Side-chain changes in a minibinder against a flavobacterial alpha-ketoglutarate decarboxylase

The target, alpha-ketoglutarate decarboxylase from Flavobacteriia (possibly one domain of it): MFLFLFLFHFFLYSQKNNNSSFWDKVQFGGGINLNFSNQNTIIGLSPSAIYNFNEKIATGISISYLYVKDRNVLDALNVYGAGVLFRYQPIDEIQLSTEFEQNFLKQGNISQTVPALYLGAGYNINANINAGIRYDLLYDKNKSIYPSAITPFIRIYF

The starting 65-residue minibinder: SKEEEEPPLKSAAIAQAIVDAAVQALKDDPEDSDDEVEFAKALGAIFLGGVNSSVDEMLEEVRSQ

Backbone model:
């Protein structure tokens, strides 16, 4: 009994110190992408986890799923993405970001990969919500998911 | 004098510069640990690996046309 309680408290204390240092700096959240046009419907979610090195600099990983339906194409396009990001907040209101995302596109029997390198700028609406625009440096009108290199975003983190 | 780079090559150079700047900023901050700098370098390497691989594929496609 006593030895178990001692090892249990020692283990919790050890994990709390290690986990507090790391997990206290981790935020979970992600982005939402919606586009409803006469030709396309885009619905997407991009859950992510970020590690805040300090008040200004963070890094993270994300995964994404987008559903894209073009009214002129029978099969919907399913997009599965994974990426790594860096975030810089020079002042309290503004976040700058960069993200590399590798996207795996599946439409019917056709599969392909489309990379994206985003540079983004967003405004902190409050402590949890950031909204802005991003520019895809690798944008190719013949391959890219979006109709333009510039895409609006909303990001939410807790 | 300076050669104009293909757009994908310019994107790779920008990505490298961003990672270098982020790592340097962490090294300059006395509150950041060496472990955090190494963590940033590791994620930077993954980030750059994806970018460079994609840029290489894009350049090969252009060259093959």
């Amino acid at each position: 009994m006593f030895l178990f309680l001692f090892l249990f408290h020692f283990f919790l204390y050890s994990q709390k110190n290690n986990n507090s240092s790391f997990w206290d700096k981790v935020q979970f959240g992600g982005g939402i992408n919606l586009n409803f046009s006469n030709q396309n419907t885009i619905i997407g979610l991009s859950p992510s986890a970020i590690y805040n090195f300090n008040e200004k600099i963070a890094t993270g990983i994300s995964i994404s799923y987008l559903y894209v339906k073009d009214r002129n194409v029978l099969d919907a396009l399913n997009v599965y993405g994974a990426g790594v990001l860096f975030r810089y907040q020079p002042i309290d209101e503004i976040q700058l970001s960069t993200e590399f995302e590798q996207n795996f596109l599946k439409q019917g029997n056709i599969s392909q990969t489309v990379p994206a390198l985003y540079l983004g700028a967003g405004y902190n609406i409050n402590a949890n919500i950031n909204a802005g625009i991003r520019y895809d440096l690798l944008y190719d009108k013949n391959k890219s998911i979006y109709p333009s290199a510039i895409t609006p975003f909303i990001r939410i983190y807790f | 004098s300076k050669e104009e780079e293909e757009p994908p090559l310019k994107s790779a150079a920008i990505a490298q510069a961003i990672v270098d700047a982020a790592v340097q900023a962490l090294k300059d901050d006395p509150e950041d640990s060496d472990d955090e700098v190494e963590f940033a370098k590791a994620l930077g390497a993954i980030f750059l690996g994806g970018v460079n691989s994609s840029v290489d594929e894009m350049l090969e496609e252009v060259r093959s046309q």

The site was a largely hydrophobic face of the target's strands, including I57, T59, V84, F86, F100 and L117. Target loops carried F53 and N54 at one end and L137 and L138 at the other, with helical segments alongside. The binder covered this face with two helices joined by a loop. Every structure and effect described here came from computation, and none was checked in the laboratory. Each step altered the template, meaning the highest-ranked design up to that point, and was judged against it.

1. L26I+V51W changed both binder helices. L26, in helix 1, had rested against target F53 and I57, and V51, in helix 2, against target F100 and L117. Predicted affinity fell sharply. The variant had no reliable placement on the target, so its contacts could not be read. The indole may have been too large for a valine's space, or the β-branched isoleucine a poor fit, but the pairing left the cause open.

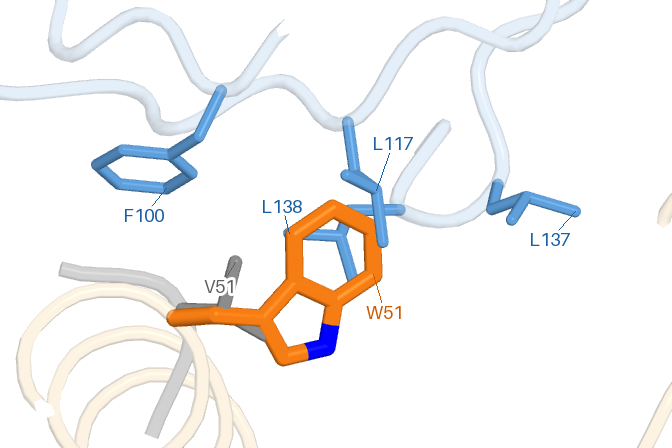
V51W laid onto the template's pose, with the old side chain in gray, the new one in orange, and target F100, L117, L137 and L138 in blue. The close-ups each come from a single predicted structure, whose polar contacts are dashed; the text goes by what most predictions agree on, which may be fewer bonds.

2. A40L+V51S enlarged a helix 2 alanine that touched target F53 and put a hydroxyl in place of the valine beside target F100 and L117. The calculation strongly disfavored the pair and gave no trustworthy complex. Crowding at position 40 and loss of hydrophobic contact at position 51 were both plausible causes.

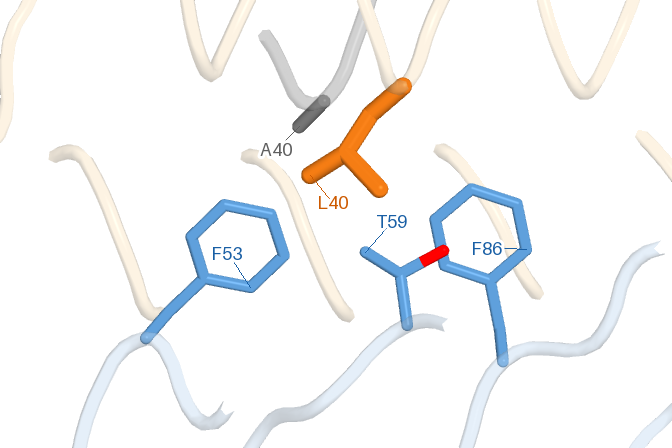
A40L superimposed on the template's pose, near target F53, T59 and F86.

3. F39Y+V51Y introduced two tyrosines into helix 2, where F39 had met target F22, Y51 and F53, and V51 had met target F100 and L117. This was predicted to weaken binding greatly, and the binder's position became uncertain. Burying a hydroxyl without a partner could have been costly at either site. Binder V51 was never changed alone, so its importance remained a suspicion.

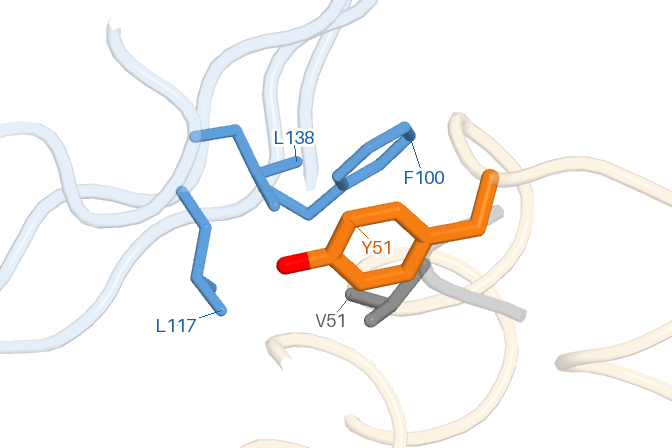
V51Y laid onto the template's pose, beside target F100, L117 and L138.

4. A40F, by itself, replaced the methyl group next to target F53 with an aromatic side chain. The variant underperformed badly in silico, with no dependable bound arrangement. Helix 2 probably lay too close to the target here to accommodate a ring, which would also fit the result with leucine in step 2.

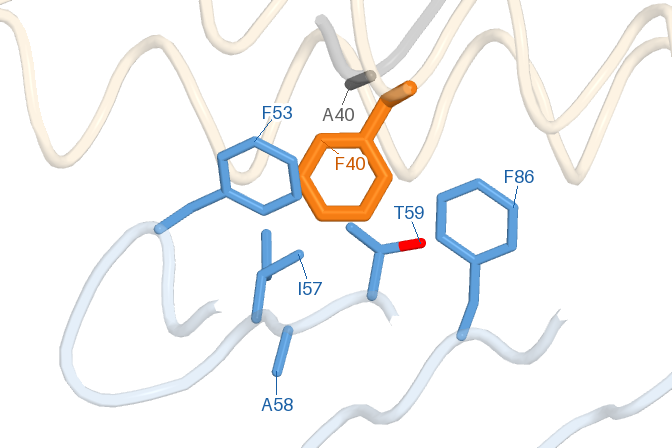
A40F superimposed on the template's pose, among target F53, I57, T59 and F86.

5. F47L shortened the helix 2 residue that spread across target V84, F86, T98, E99, F100 and L117. The change was computed to be highly unfavorable, and no convincing complex emerged. Since leucine is also hydrophobic, the likely loss was the reach and flat surface of the ring, which suited a broad patch containing other aromatics.

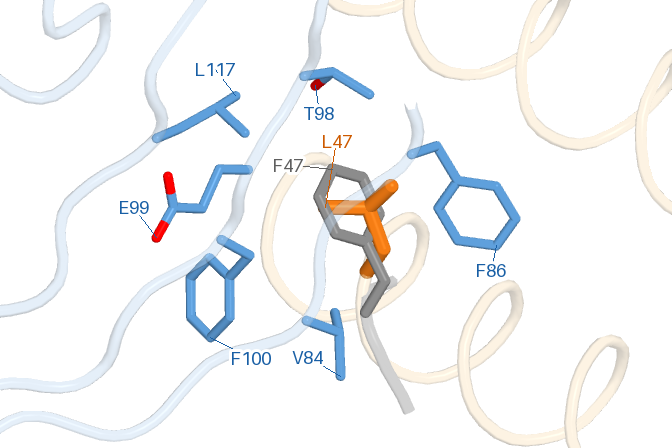
F47L with target V84, F86, T98, E99, F100 and L117.

6. D32A removed a carboxylate from the binder's loop, where it had hydrogen-bonded to target N54. Predicted affinity rose substantially, and D32A was carried forward in the template. A32 made no persistent contact with the target, so the contacts did not explain the gain. Perhaps the aspartate had cost more to desolvate than its bond repaid, or alanine better suited the conformation of this very acidic stretch.

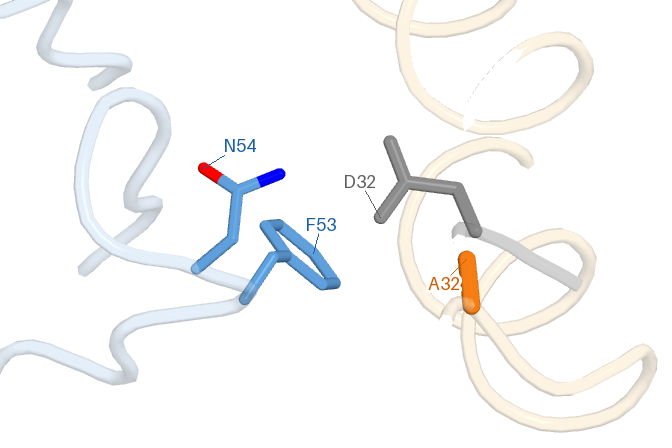
D32A beside target F53 and N54.

7. V19E placed a charge in helix 1, at a valine that only grazed target F86. The calculation disfavored it heavily. Yet E19 lay against F86 and hydrogen-bonded to target T98, while binder I18 gained contact with target L119. The penalty for taking a carboxylate out of water and into mostly nonpolar surroundings probably outweighed those additions.

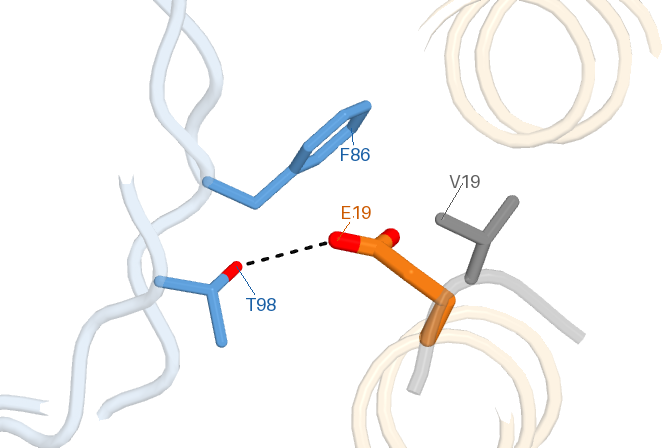
V19E with target F86 and T98.

8. E36V took a charge out of helix 2. The glutamate had formed a salt bridge with target K25 and a hydrogen bond with target Y51, and had leaned on target Y13 and F53. Binding was predicted to weaken markedly, and the variant could not be placed with confidence. Valine could supply neither polar interaction and is a poorer helix former, either of which might have contributed.

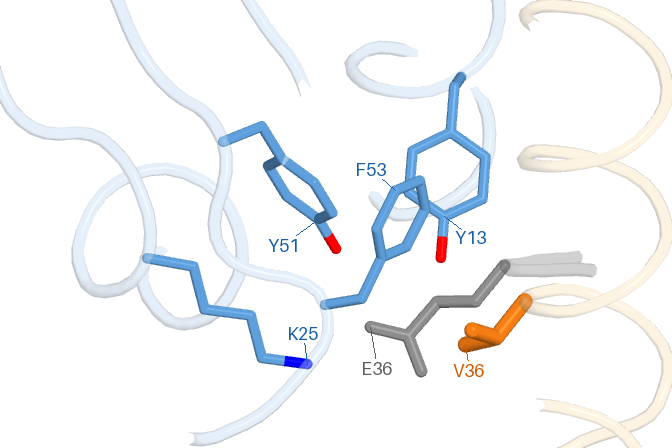
E36V among target Y13, K25, Y51 and F53.

9. A22L+L43M lengthened a side chain on each helix. A22 had scarcely reached target I57 and F86, and L43 had sat on target T59. The pair outperformed the template in silico, and both changes were retained alongside D32A. L22 now nestled against target I57, F86 and Y88, while M43 kept T59 and extended to target F6, G60 and F86. Binder F39 also picked up T59, although binder I18 lost target T98. Better filling of the space around F86 was a reasonable explanation, but neither change could be credited separately.

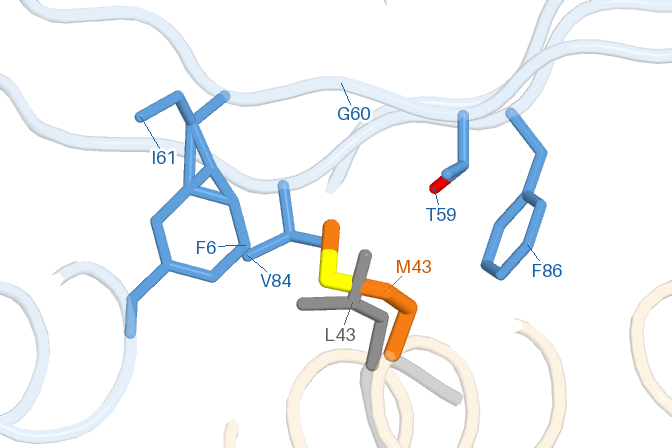
L43M with target F6, T59, G60, I61, V84 and F86.

10. F39I+A40G trimmed adjacent helix 2 residues. In this template F39 contacted target F10, Y13, Y51, F53 and T59, and A40 contacted F53. Predicted affinity hardly moved, and the template was kept. I39 held only F53, G40 just brushed target F53 and F86, and binder E36 settled against target Y51. Binder L22 lost target Y88, and binder M43 and I46 lost target F6. Some of these contacts were apparently dispensable, and position 40 seemed to accept shrinking more readily than growth.

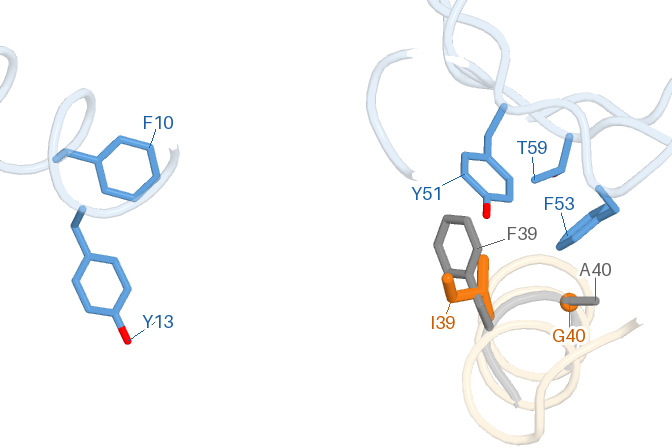
F39I+A40G with target F10, Y13, Y51, F53 and T59.

11. F39Y+F47V added a hydroxyl to the ring beside target Y51 and F53 and removed the ring spanning the strands from target V84 to L117. The combination was computed to be unfavorable. Y39 kept Y51, F53 and T59 on the target but lost F10 and Y13, and V47 reached only V84 and F86. Binder M43 and I46 traded target F6 for V84, and binder D35 lost its salt bridge to target K16. Given step 5, the missing ring at 47 was the likelier cause, though the tyrosine could have contributed.

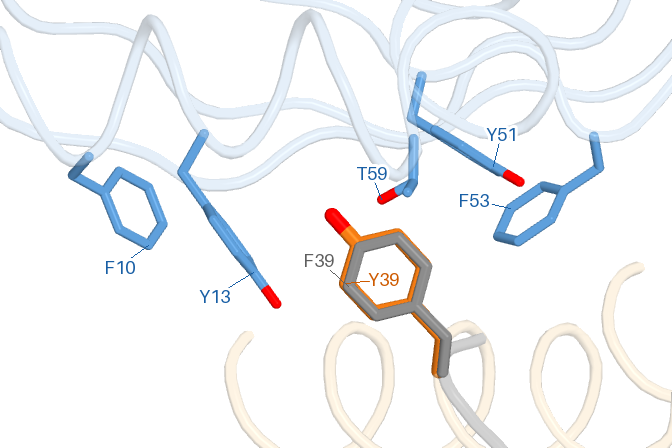
F39Y among target F10, Y13, Y51, F53 and T59.

12. D29Q exchanged another loop aspartate, also hydrogen-bonded to target N54, for a longer, neutral amide. The calculation showed no real preference, and the change was not adopted. Q29 only skimmed N54; binder L22 and L26 lost target I57, and binder A42 gained target H9. The hydrogen bond seemed to be worth little, although removing loop charge was evidently not enough to repeat the result of step 6.

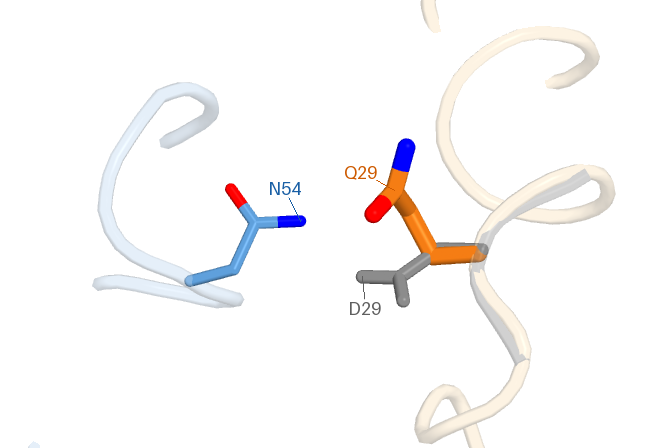
D29Q next to target N54.

13. E36I+F39T put β-branched residues in place of the glutamate linked to target K25 and Y51 and the phenylalanine among the target's aromatics. Predicted affinity fell. Both new side chains touched only target F53, while binder M43 lost target G60 and binder I46 lost target H9. Loss of the glutamate's polar interactions would agree with step 8, though the drop was smaller on this template and the threonine's share was unknown.

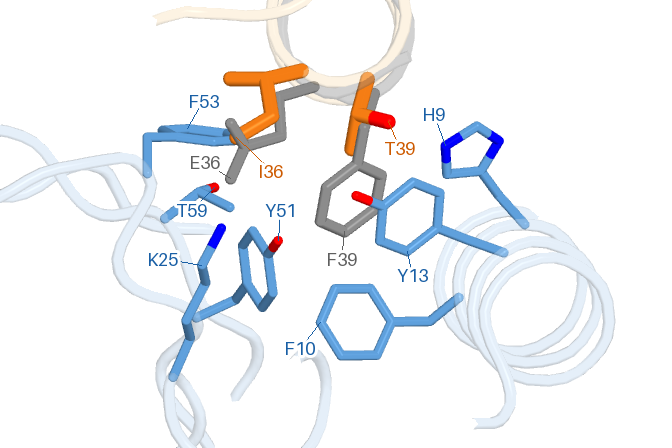
E36I+F39T with target F10, Y13, K25, Y51, F53 and T59.

14. F39L, on its own, substituted an aliphatic side chain for the ring that met target F10, Y13, Y51, F53 and T59. It performed about level with the template in silico and was set aside. L39 retained Y13, Y51 and F53, with small gains and losses elsewhere. Position 39 therefore appeared not to need an aromatic ring, in contrast to the same substitution at position 47.

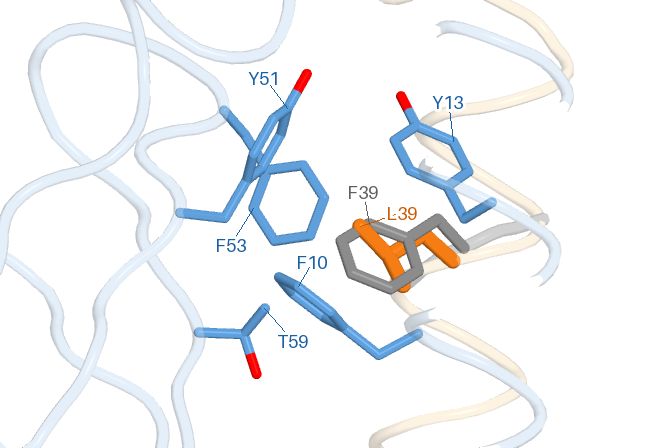
F39L beside target F10, Y13, Y51, F53 and T59.

15. S11M replaced the helix 1 serine that hydrogen-bonded to the backbone of target L137. The change was predicted to weaken binding. M11 rested against L137 without that bond, and binder S54 lost touch with target F100. A small hydroxyl probably suited the target loop's backbone better than added hydrophobic surface did.

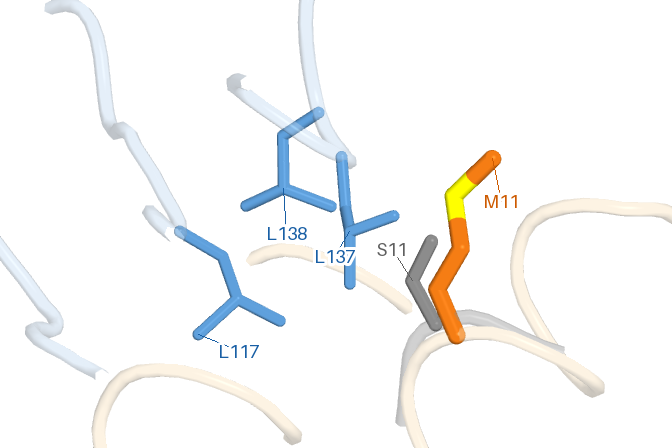
S11M near target L117, L137 and L138.

16. M43Q put a polar side chain of similar length where methionine had contacted target F6, T59, G60 and F86. The computed effect was roughly neutral, so methionine stayed. Q43 lay against T59 and F86 and hydrogen-bonded to T59. That hydroxyl partner may have offset the cost of burying a neutral amide, a smaller cost than burying the charge in step 7.

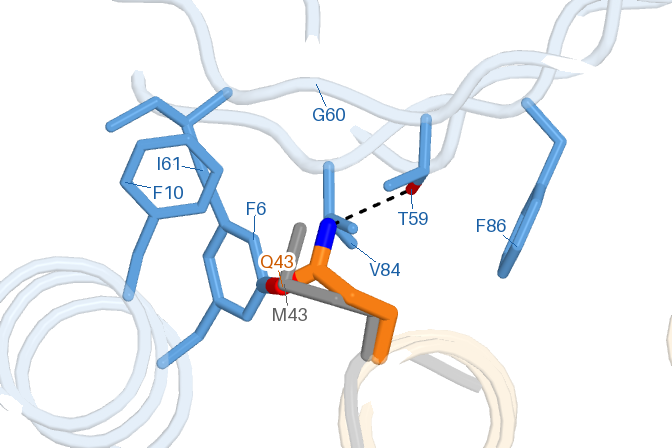
M43Q with target F6, F10, T59, G60, V84 and F86.

17. F39M offered a flexible thioether in place of the ring bordered by target F10, Y13, Y51, F53 and T59. Predicted affinity was essentially unchanged, and the template stood. M39 kept F10, Y13 and Y51, and binder E36 added nonpolar contact with target Y51. Together with leucine and isoleucine, this suggested that hydrophobic side chains of different shapes could use different parts of the cluster to similar effect.

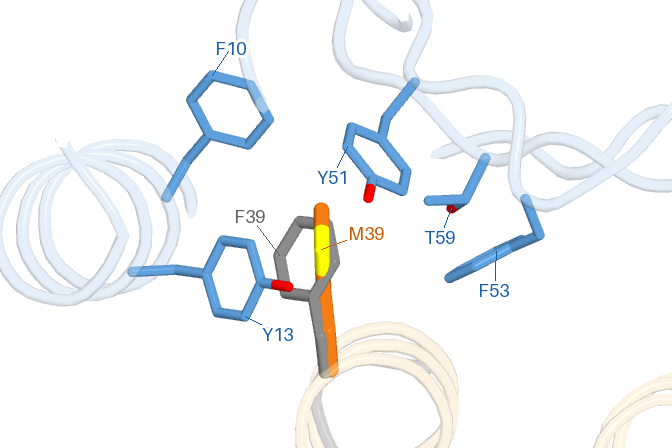
F39M among target F10, Y13, Y51, F53 and T59.

18. I14F enlarged the helix 1 residue lying on target L137. The calculation neither favored nor disfavored it appreciably, and isoleucine was kept. F14 contacted target L119 instead, so one leucine partner had apparently been exchanged for another of similar value. Binder M43 also lost target F6.

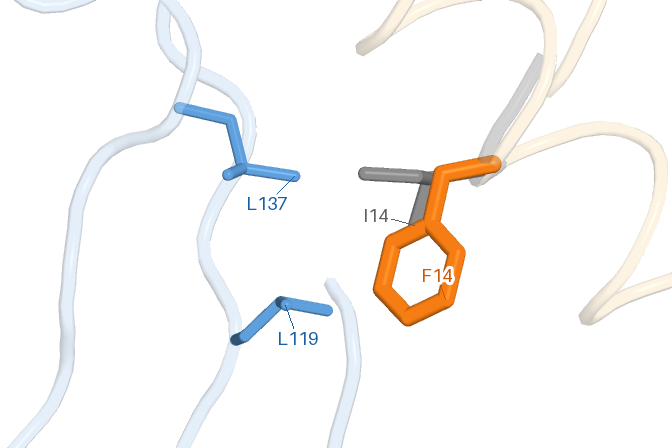
I14F with target L119 and L137.

19. A15L extended a helix 1 alanine that made only glancing contact with target L117. The variant underperformed the template in silico. L15 engaged target T98 and L117, and binder V19 reached target F86, but binder M43 lost F86. Binder S11 also gave up its hydrogen bond to the backbone of target L137 and merely rested against that residue. The added bulk may have nudged helix 1 out of place, sacrificing the same bond as in step 15.

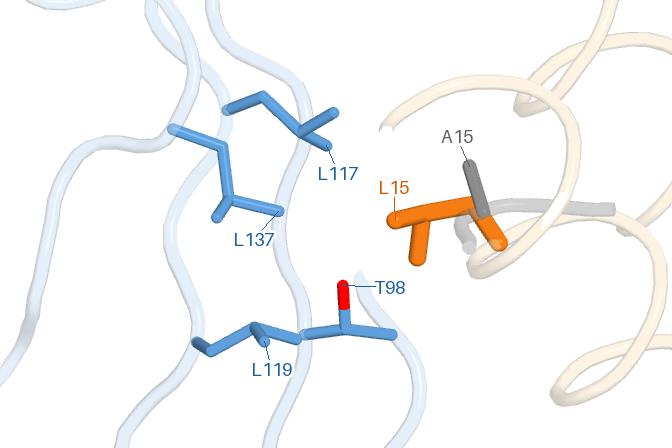
A15L beside target T98, L117, L119 and L137.

The best of the ranked series was the template from step 9, D32A+A22L+L43M relative to the start. The calculation favored it strongly over the starting design and modelled its interface with confidence.

Its sequence: SKEEEEPPLKSAAIAQAIVDALVQALKDDPEASDDEVEFAKAMGAIFLGGVNSSVDEMLEEVRSQ

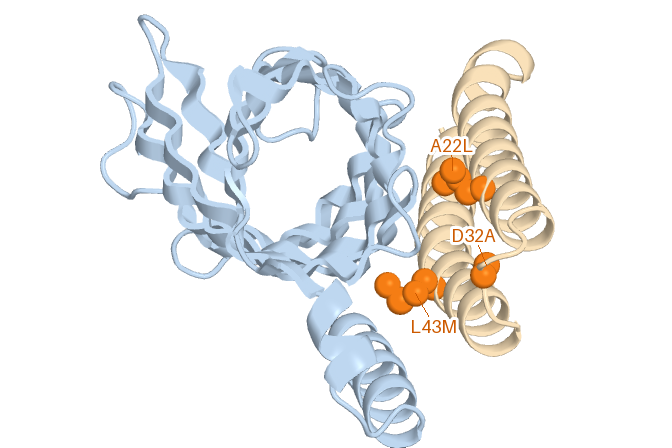
The whole final complex, with the target in pale blue, the binder in pale orange, and the side chains changed by D32A+A22L+L43M as orange spheres.

At the center of the interface, the predictions favored a broad aromatic ring at binder position 47, lying across target V84, F86, F100 and L117. They favored leucine at 22 together with methionine at 43 around target F86, with glutamine a comparable choice at 43. The polar residues that seemed worth keeping were glutamate at 36, for target K25 and Y51, and serine at 11, for the backbone of target L137. In the binder's loop, alanine was much preferred to aspartate at 32, while 29 accepted aspartate or glutamine.

Binder positions 39 and 14 tolerated other hydrophobic side chains, and L26 and V51 looked safest left alone, although the evidence for those two came only from paired changes. The predictions argued against bulk at 40 or 15, a carboxylate at 19, a smaller aliphatic residue at 47, and hydrophobic replacements at 11 or 36. Overall they favored a close fit in size and polarity, and extra contacts alone were a poor guide to predicted affinity.